Client: The target is a RICIN domain-containing protein from Streptomycetaceae.

Target sequence: MKRTSAIRFLAVAAATAALGFAGANPAAANGAVDWTNKMTGTCLDVNSKDYATMGPCTGDKNWYDVMQNDTNWIEFENGSDGRRCLDSNARGSVYVGPCDAPEKNNRYQRWSEEKWKGGWVLKNVATGRCLAIDKADVRTLPCNANNPWQFWE

Starting minibinder: MSLKEEIEELEEELEEMEEIFNEAKKVMKKLFRSLFKVSKKSSSSKSGKEIIKLIKKLIEKVKDFVEELMEEYNEKKKKLKKLKKELKQ

Predicted complex (target, then binder):
Amino acid sequence: MKRTSAIRFLAVAAATAALGFAGANPAAANGAVDWTNKMTGTCLDVNSKDYATMGPCTGDKNWYDVMQNDTNWIEFENGSDGRRCLDSNARGSVYVGPCDAPEKNNRYQRWSEEKWKGGWVLKNVATGRCLAIDKADVRTLPCNANNPWQFWE
Amino acid sequence: MSLKEEIEELEEELEEMEEIFNEAKKVMKKLFRSLFKVSKKSSSSKSGKEIIKLIKKLIEKVKDFVEELMEEYNEKKKKLKKLKKELKQ
């Protein structure tokens, strides 16, 4: 009798996303990027109310990634001429709004980009929370190596 | 069932689970693309808001399914590692 496997299933890379490669890597150059969620194959985008959302990956590069004084980055909305950037708050909301001048060091608008075993993690510098898909929304959550929804590429 | 046969069966099960995961990712991709499209075109209408709620519920159900599968996959992966160590003895 052939037994169909339980057909239970996995994100292998996410499943083995233990620690391992944690650490900032400041070698990347500034530039236009997309951030693709590894569990959905969709790209970080902004909706009409300025909240972060997942949209199709069109190749247009929705973000301009700029390194700051340390390993921290600002994610400018591409095409905004540096006027709007990815922002967050203590409640875990993620949105785009007016970007403070870099000299003000608004840590809510700063993200560390860390390479973990499961992929890239974008950690909010002010809150220490990780960018993730929570239910159907883009939010920040406590960073958790076992959460596959927080890994980007 | 021999240890070698048990390993082979478990490897087959893990492989089938990986195929299901890939299909679930395709479903998630379609659901998020649909959510994005409806949100741009219809977010202010009553019927558009109801469709958005439905798509979000479906996303959450698929996420729950994926998370449950991942737990089982990880358990089977641990078991496979143990069995392979025993085979080397």
């Amino acid at each position: 009798m052939k037994r169909t496997s339980a057909i239970r299933f996995l994100a292998v890379a996410a499943a083995t996303a233990a620690l391992g490669f944690a650490g900032a890597n400041p070698a990347a150059a500034n530039g236009a990027v997309d951030w693709t969620n590894k569990m959905t194959g969709t790209c970080l985008d902004v909706n009409s109310k300025d909240y972060a959302t997942m949209g199709p990956c069109t190749g247009d590069k929705n973000w301009y990634d700029v390194m700051q004084n340390d390993t921290n980055w600002i994610e400018f909305e591409n095409g905004s001429d540096g006027r709007r950037c990815l922002d967050s708050n203590a409640r875990g909301s993620v949105y785009v709004g007016p970007c403070d001048a870099p000299e003000k060091n608004n840590r809510y608008q700063r993200w560390s980009e860390e390479k973990w075993k499961g992929g890239w993690v974008l950690k909010n510098v002010a809150t220490g929370r990780c960018l993730a898909i929570d239910k159907a929304d883009v939010r920040t959550l406590p960073c958790n190596a076992n959460n596959p929804w927080q890994f980007w590429e | 069932m021999s240890l070698k046969e048990e390993i082979e069966e478990l490897e087959e099960e893990l492989e089938e689970m990986e195929e299901i995961f890939n299909e679930a990712k395709k479903v998630m991709k379609k659901l998020f693309r649909s959510l994005f499209k409806v949100s741009k075109k219809s977010s202010s209408s009553k019927s558009g808001k109801e469709i958005i709620k439905l798509i979000k519920k479906l996303i959450e159900k698929v996420k729950d399914f994926v998370e449950e599968l991942m737990e089982e996959y990880n358990e089977k992966k641990k078991k496979l590692k143990k069995l392979k160590k025993e085979l080397k003895q």

Consultant: Every structure and verdict here comes from computed predictions of the interface, not from measured affinities.

Client: The first step is E60W+E67L, both in helix 2. Glu60 rests against target Lys135, and Glu67 hydrogen-bonds to target Trp149. What happens?

Consultant: Predicted affinity is much lower, so the start remains the incumbent. Trp60 still meets target Lys135, while Leu67 touches target Pro148 as the binder shifts. Leucine's side chain cannot hydrogen-bond, which may contribute, as may removing negative charge beside a lysine.

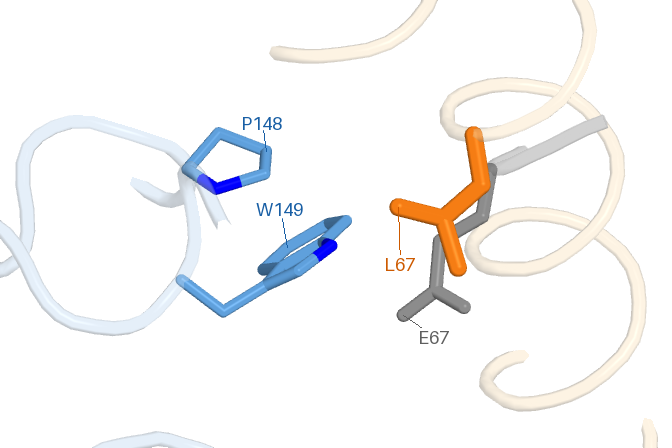
E67L near target Pro148 and Trp149, with the old side chain gray, the new one orange and target residues blue. These views use one predicted model apiece and draw its polar contacts as dashes; a bond that most other predictions lack is treated as absent in the text.

Client: What about M17Q+K29T in helix 1? Met17 has no lasting contact, and Lys29 grazes target Thr40, Gly41 and Thr42.

Consultant: The modelled interaction gets far weaker. Gln17 makes no regular contact, and Thr29 hydrogen-bonds to the backbone of target Thr40. However, the binder moves and Lys63 loses its bond to the backbone of target Ile133, possibly outweighing that gain.

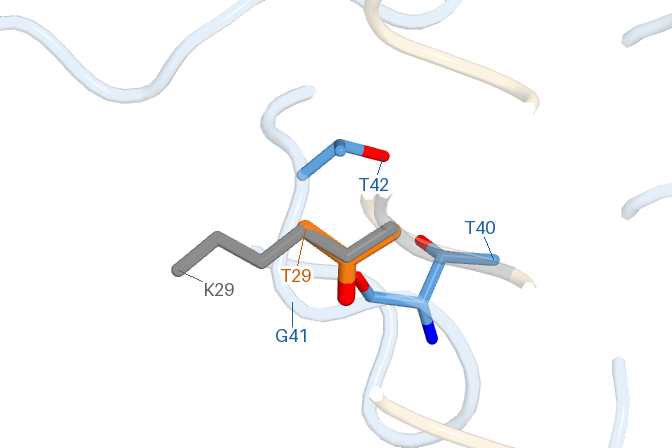
K29T beside target Thr40, Gly41 and Thr42, with the old binder overlaid on the new pose.

Client: Consider K25Q+M70V. Lys25 bonds to the backbone of target Lys38 and lies against target Met39; Met70 touches target Ala14 and Pro148.

Consultant: This is computed to be strongly unfavorable. No reliable binding arrangement emerges, so contacts cannot explain it. Short, branched valine may lack methionine's reach, but neither substitution is isolated.

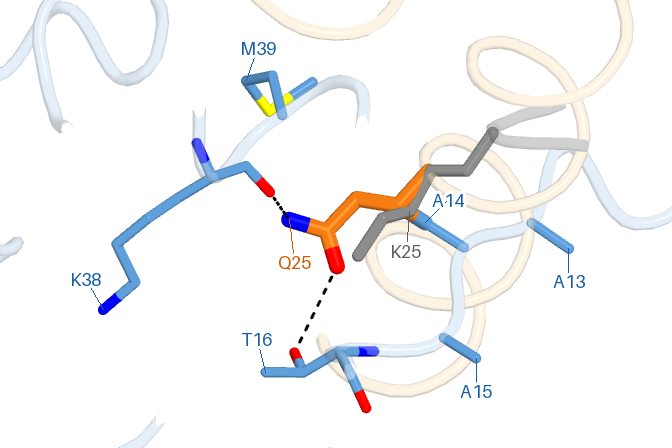
K25Q near target Lys38, Met39 and Ala13 to Thr16.

Client: And E60D+N74L? Glu60 contacts target Lys135, while Asn74, farther along helix 2, only brushes target Ala15.

Consultant: Predicted affinity decreases sharply. The binder's placement becomes uncertain, leaving it unclear why these modest substitutions cost so much.

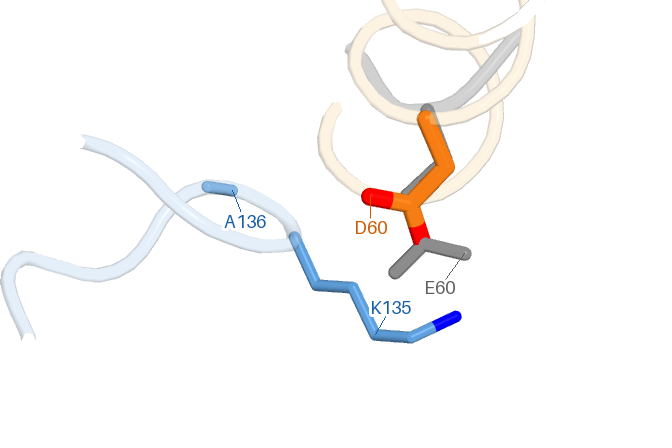
E60D beside target Lys135 and Ala136.

Client: How does E19S+F21V+I59W+E60L fare? Glu19 has no regular partner; Phe21, Ile59 and Glu60 touch target Met39, Ala136 and Lys135, respectively.

Consultant: It is predicted to be highly deleterious, and no dependable complex forms in the model. Shrinking a hydrophobic side chain on one helix while enlarging one on the other could spoil the fit, though that is conjecture.

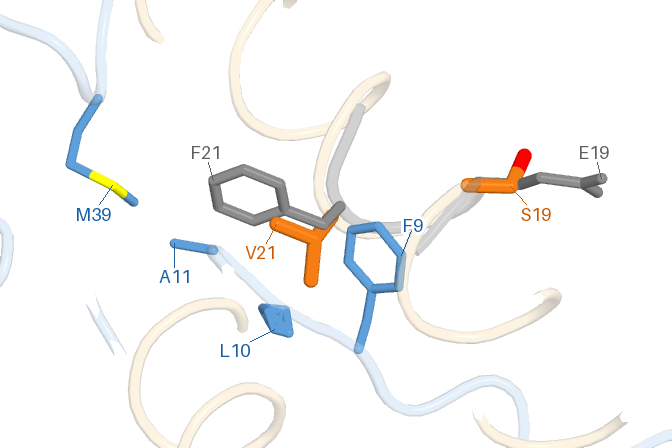
F21V and E19S overlaid on the earlier pose, near target Phe9, Leu10, Ala11 and Met39.

Client: Take F32V+K63Y+Y73N+K77E. Phe32 sits against target Thr40, Met54, Ile133 and Ala136. Lys63 bonds to the backbone of target Ile133 and touches target Lys135 and Trp149. Tyr73 skims target Ala15, and Lys77 has no steady partner.

Consultant: Predicted affinity increases, and this becomes the incumbent. Tyr63 keeps the backbone bond and lies against target Asp134, Lys135 and Trp149. Val32 meets target Thr42, while Asn73 and Glu77 make no lasting contact. The binder resettles, bringing Phe21 to target Pro148. Tyrosine plausibly suits this site by offering a hydrogen bond and a broad ring without a positive charge beside the target's lysine, but the credit belongs to the whole set.

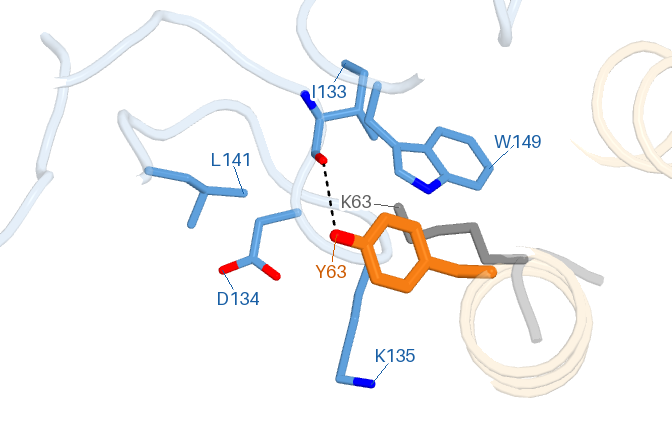
K63Y among target Ile133, Asp134, Lys135, Leu141 and Trp149.

Client: From there, what does E15D+F21Y+K25A+F36L do? Glu15 has no consistent contact. Phe21 touches target Met39 and Pro148, Lys25 touches target Met39, and Phe36 covers target Thr42, Met54, Gly55 and Pro56.

Consultant: Predicted affinity is far lower. In a shifted pose, Asp15 stays free, Tyr21 keeps only target Pro148, Ala25 still meets target Met39, and Leu36 keeps only target Pro56. Thinner coverage of the target's methionine is one possible cause.

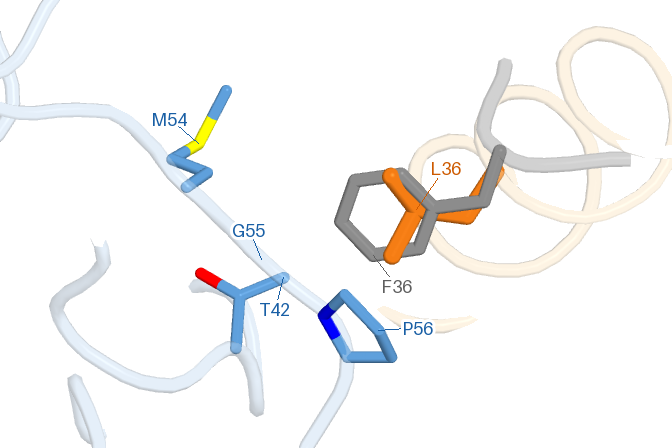
F36L beside target Thr42, Met54, Gly55 and Pro56.

Client: What of V66R+N74I? Val66 leans on target Trp149, and Asn74 now hydrogen-bonds to target Asn146.

Consultant: The pair is computed to be very unfavorable. Arg66 touches target Trp149 and Met39, bonding to the latter's backbone, but Ile74 loses contact. Accommodating the long arginine may drive the accompanying shift, in which Tyr63 loses its bond to target Ile133.

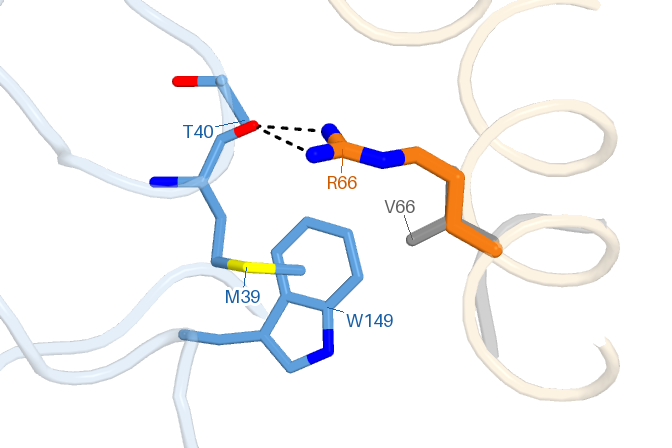
V66R near target Met39, Thr40 and Trp149, with the old binder overlaid on the new pose.

Client: Suppose we make K25Y+K29R+F36K+M70D. Both lysines touch target Met39, with Lys29 also on target Thr40. Phe36 covers the patch around target Gly55, and Met70 meets target Pro148.

Consultant: The modelled interaction weakens greatly, with no trustworthy placement for the binder. Positions 36 and 70 face largely nonpolar surfaces, so charges there probably shed water without compensation.

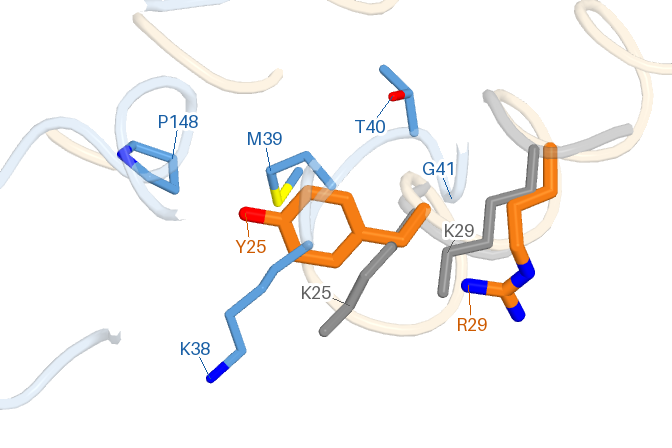
K25Y and K29R overlaid on the earlier pose, near target Lys38 to Gly41 and Pro148.

Client: How about I59Y+Y63R+V66I+E67D? Ile59 touches target Ala136, and Tyr63 bonds to the backbone of target Ile133. Tyr63 and Val66 lie against target Trp149, to which Glu67 hydrogen-bonds.

Consultant: Predicted affinity decreases. Tyr59 bonds to the backbone of target Lys135, Ile66 adds target Met39, and Asp67 keeps the bond to target Trp149. But Arg63 lacks tyrosine's backbone bond, and Asp64 loses its salt bridge to target Lys135 as the pose changes. A positive charge beside that lysine may be unwelcome.

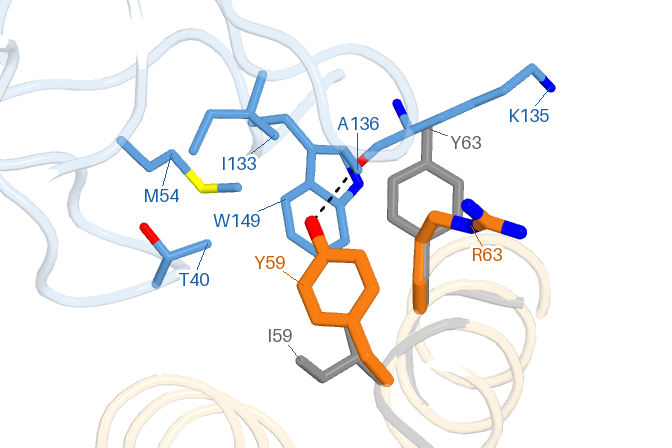
Y63R and I59Y near target Ile133, Lys135, Ala136 and Trp149, with the old binder overlaid on the new pose.

Client: And E60Q+Y63R+M70F+N74S? Glu60 touches target Lys135, Tyr63 bonds to target Ile133, Met70 meets target Pro148, and Asn74 bonds to target Asn146.

Consultant: These are predicted to be severely deleterious together. The model settles on no convincing arrangement. Removing an acid and adding an arginine near the target's lysine could be responsible, consistent with the previous step.

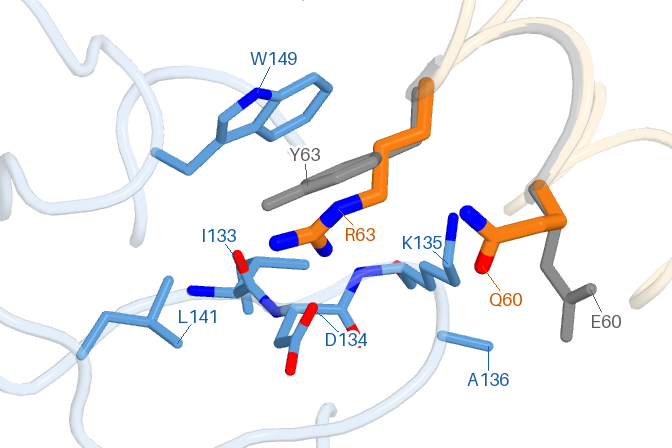
Y63R and E60Q overlaid on the earlier pose, near target Ile133 to Ala136 and Trp149.

Client: What comes of F21W+E67W+M70F+N74Y? Phe21 contacts target Met39 and Pro148, and Met70 shares that proline. Glu67 and Asn74 hydrogen-bond to target Trp149 and Asn146, respectively.

Consultant: Predicted affinity drops steeply. Trp21 retains its partners, and the other new rings spread along the target loop from Asn146 to Trp149. Yet the hydrogen bonds from positions 67 and 74 disappear, as does Tyr63's to target Ile133. The combined bulk may push the binder out of position.

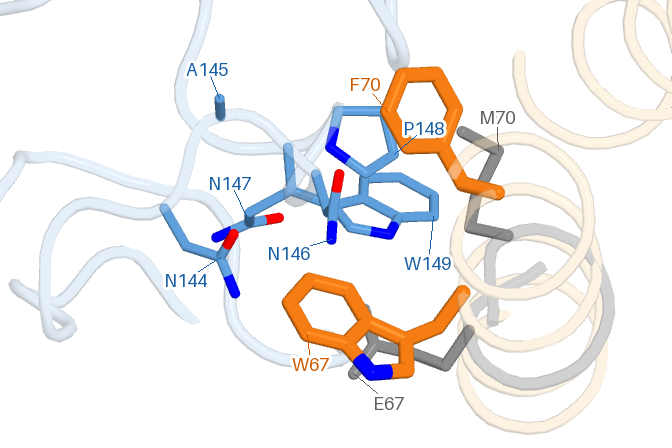
E67W and M70F along target Asn144 to Trp149.

Client: Take F36L+N74L. Phe36 spans target Thr42, Met54, Gly55 and Pro56, while Asn74 bonds to target Asn146.

Consultant: The modelled interaction gets stronger, making this the incumbent. Leu36 sits on target Gly55 and Pro56, and Leu74 against target Asn146. As the binder adjusts, Val32 gains target Thr40 and Met54, and Met70's backbone bonds to target Asn146. The leucines may let the helices seat better. Each appeared earlier in an unfavorable set, so context seems to matter.

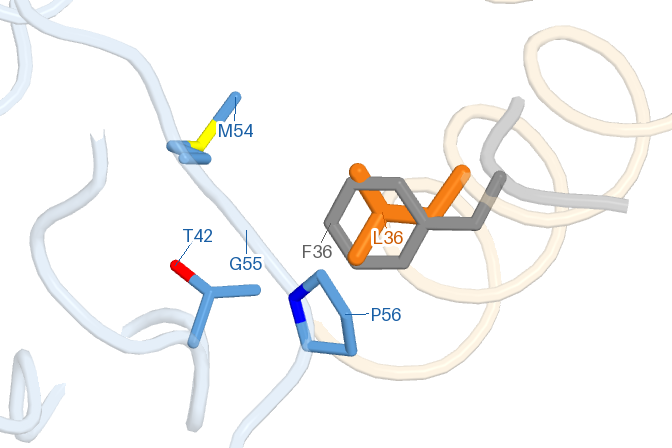
F36L near target Thr42, Met54, Gly55 and Pro56.

Client: On that design, what about K25Q+E60D? Lys25 lies along target Met39, and Glu60 along target Lys135.

Consultant: It is predicted to be neutral, so the incumbent stays. Both contacts survive, and Gln25 adds a bond to the backbone of target Lys38. Glutamine's reach and aspartate's negative charge apparently suffice here, so neither substitution is inherently harmful, despite their earlier appearances.

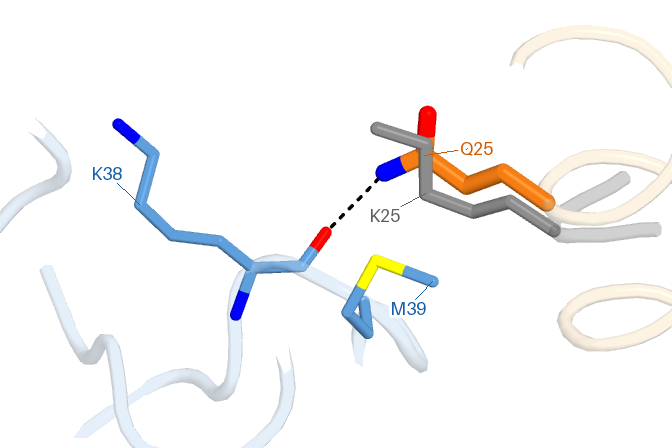
K25Q beside target Lys38 and Met39.

Client: And K25A+V66F? Lys25 touches target Met39, and Val66 touches target Trp149.

Consultant: The computed effect is strongly unfavorable. Ala25 loses contact, while Phe66 meets both target residues. The binder shifts, and Met70's backbone bond to target Asn146 goes. As with arginine, position 66 may have too little room, though alanine's short reach could also matter.

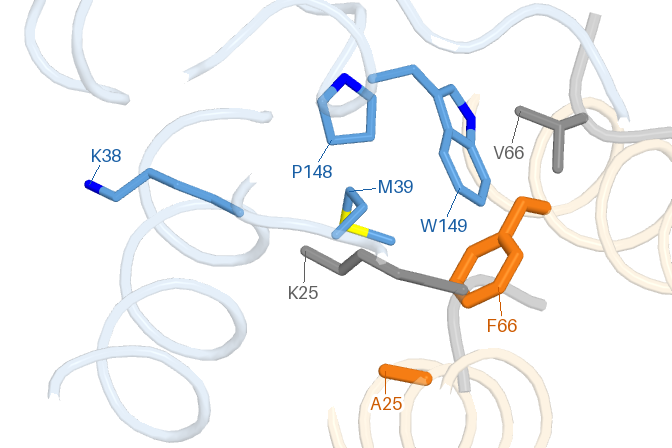
V66F and K25A near target Lys38, Met39, Pro148 and Trp149.

Client: What happens with E12D+K25L+K56Y+L74G? Glu12 grazes target Lys2, and Lys56 grazes target Ala136. Lys25 contacts target Met39, and Leu74 contacts target Asn146.

Consultant: Predicted affinity is much lower. Asp12 has no steady partner, Leu25 keeps target Met39, and Tyr56 rests on target Ala136. Both Gly74 and Met70 lose target Asn146. Glycine offers no side chain and tends to loosen helices, making it a plausible cause.

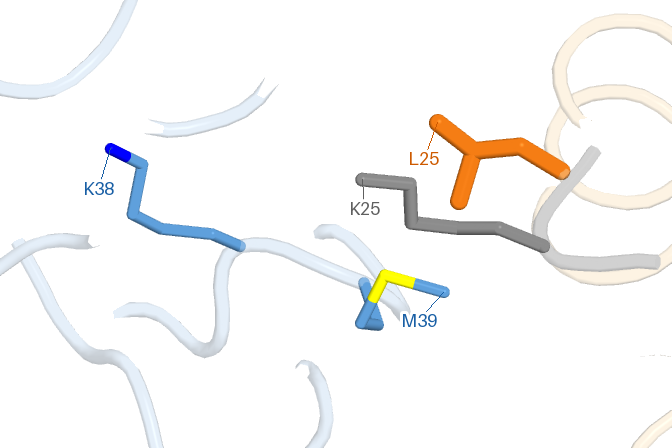
K25L beside target Lys38 and Met39.

Client: Consider E15Q+E19R+K25Y+M28F, all in helix 1. Glu15 touches target Lys2, which Glu19 only skims. Lys25 meets target Met39, and Met28 meets target Trp149.

Consultant: The modelled interaction becomes far weaker. Gln15 and Arg19 make no lasting contact. Tyr25 bonds to the backbones of target Ala13 and Met39, and Phe28 adds target Thr40. But the binder moves, pulling Phe21 off target Met39 and Pro148. The new rings may displace helix 1, and losing acids near the target's lysine could add to the cost.

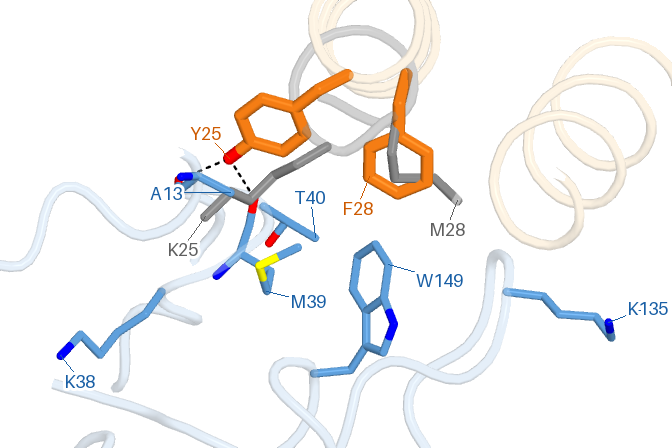
K25Y and M28F near target Ala13, Met39, Thr40 and Trp149.

Client: How does M28F+V32I do? Met28 contacts target Trp149, and Val32 nestles against target Thr40, Thr42 and Met54.

Consultant: Predicted affinity is lower. Phe28 again adds target Thr40, but Ile32 loses target Thr42, and Leu36 leaves target Gly55 and Pro56. Extra bulk on neighboring turns probably levers that part of the helix away.

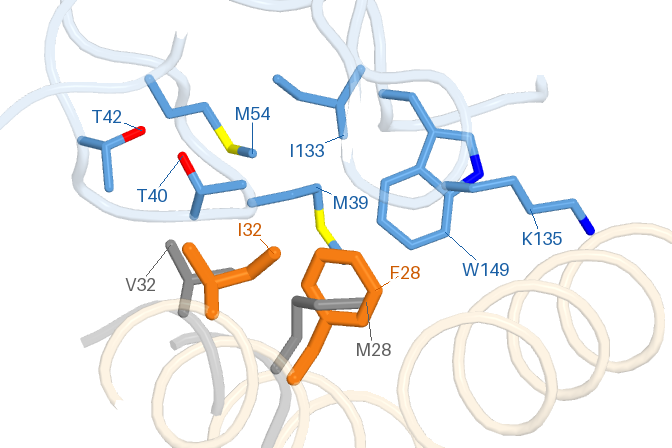
M28F and V32I near target Thr40, Thr42, Met54 and Trp149.

Client: Which design comes out best overall?

Consultant: The one carrying F32V+K63Y+Y73N+K77E and then F36L+N74L. Its interface is confidently modelled, and its predicted affinity is higher than the start's.

Final sequence: MSLKEEIEELEEELEEMEEIFNEAKKVMKKLVRSLLKVSKKSSSSKSGKEIIKLIKKLIEKVYDFVEELMEENLEKEKKLKKLKKELKQ

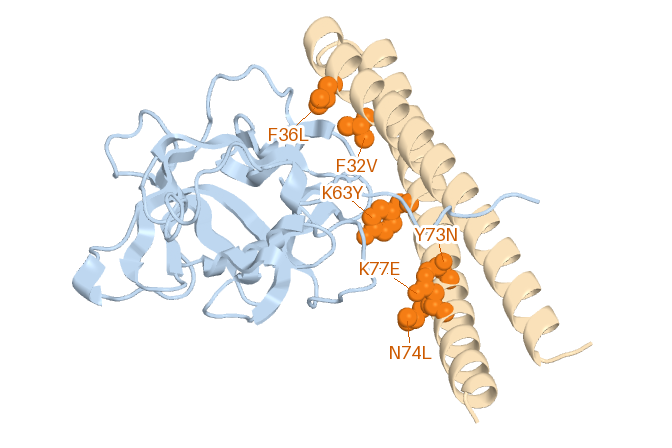
The final complex, with the target pale blue, the binder pale orange and side chains that differ from the start as orange spheres.

Client: So what does this target want from a binder?

Consultant: On helix 1, the predictions favor Phe21 against target Met39 and Pro148, flexible Met28 against target Trp149, and compact hydrophobics, Val32 and Leu36, over target Thr40, Thr42 and Met54 to Pro56. A long polar side chain, lysine or glutamine, suits position 25 beside target Met39.

On helix 2, they favor Tyr63 bonding to the backbone of target Ile133, acids at 60 and 64 beside target Lys135, and small Val66 against target Trp149. Met70 and Leu74 hold the target loop around Asn146 and Pro148.

They disfavor sets that add bulk at 28 or 66, arginine at 63, charges at 36 and 70, or glycine at 74. Because substitutions always come in groups, these individual preferences are inferences. Across the predictions, a new contact seldom pays when it displaces the ones already holding the helices in place.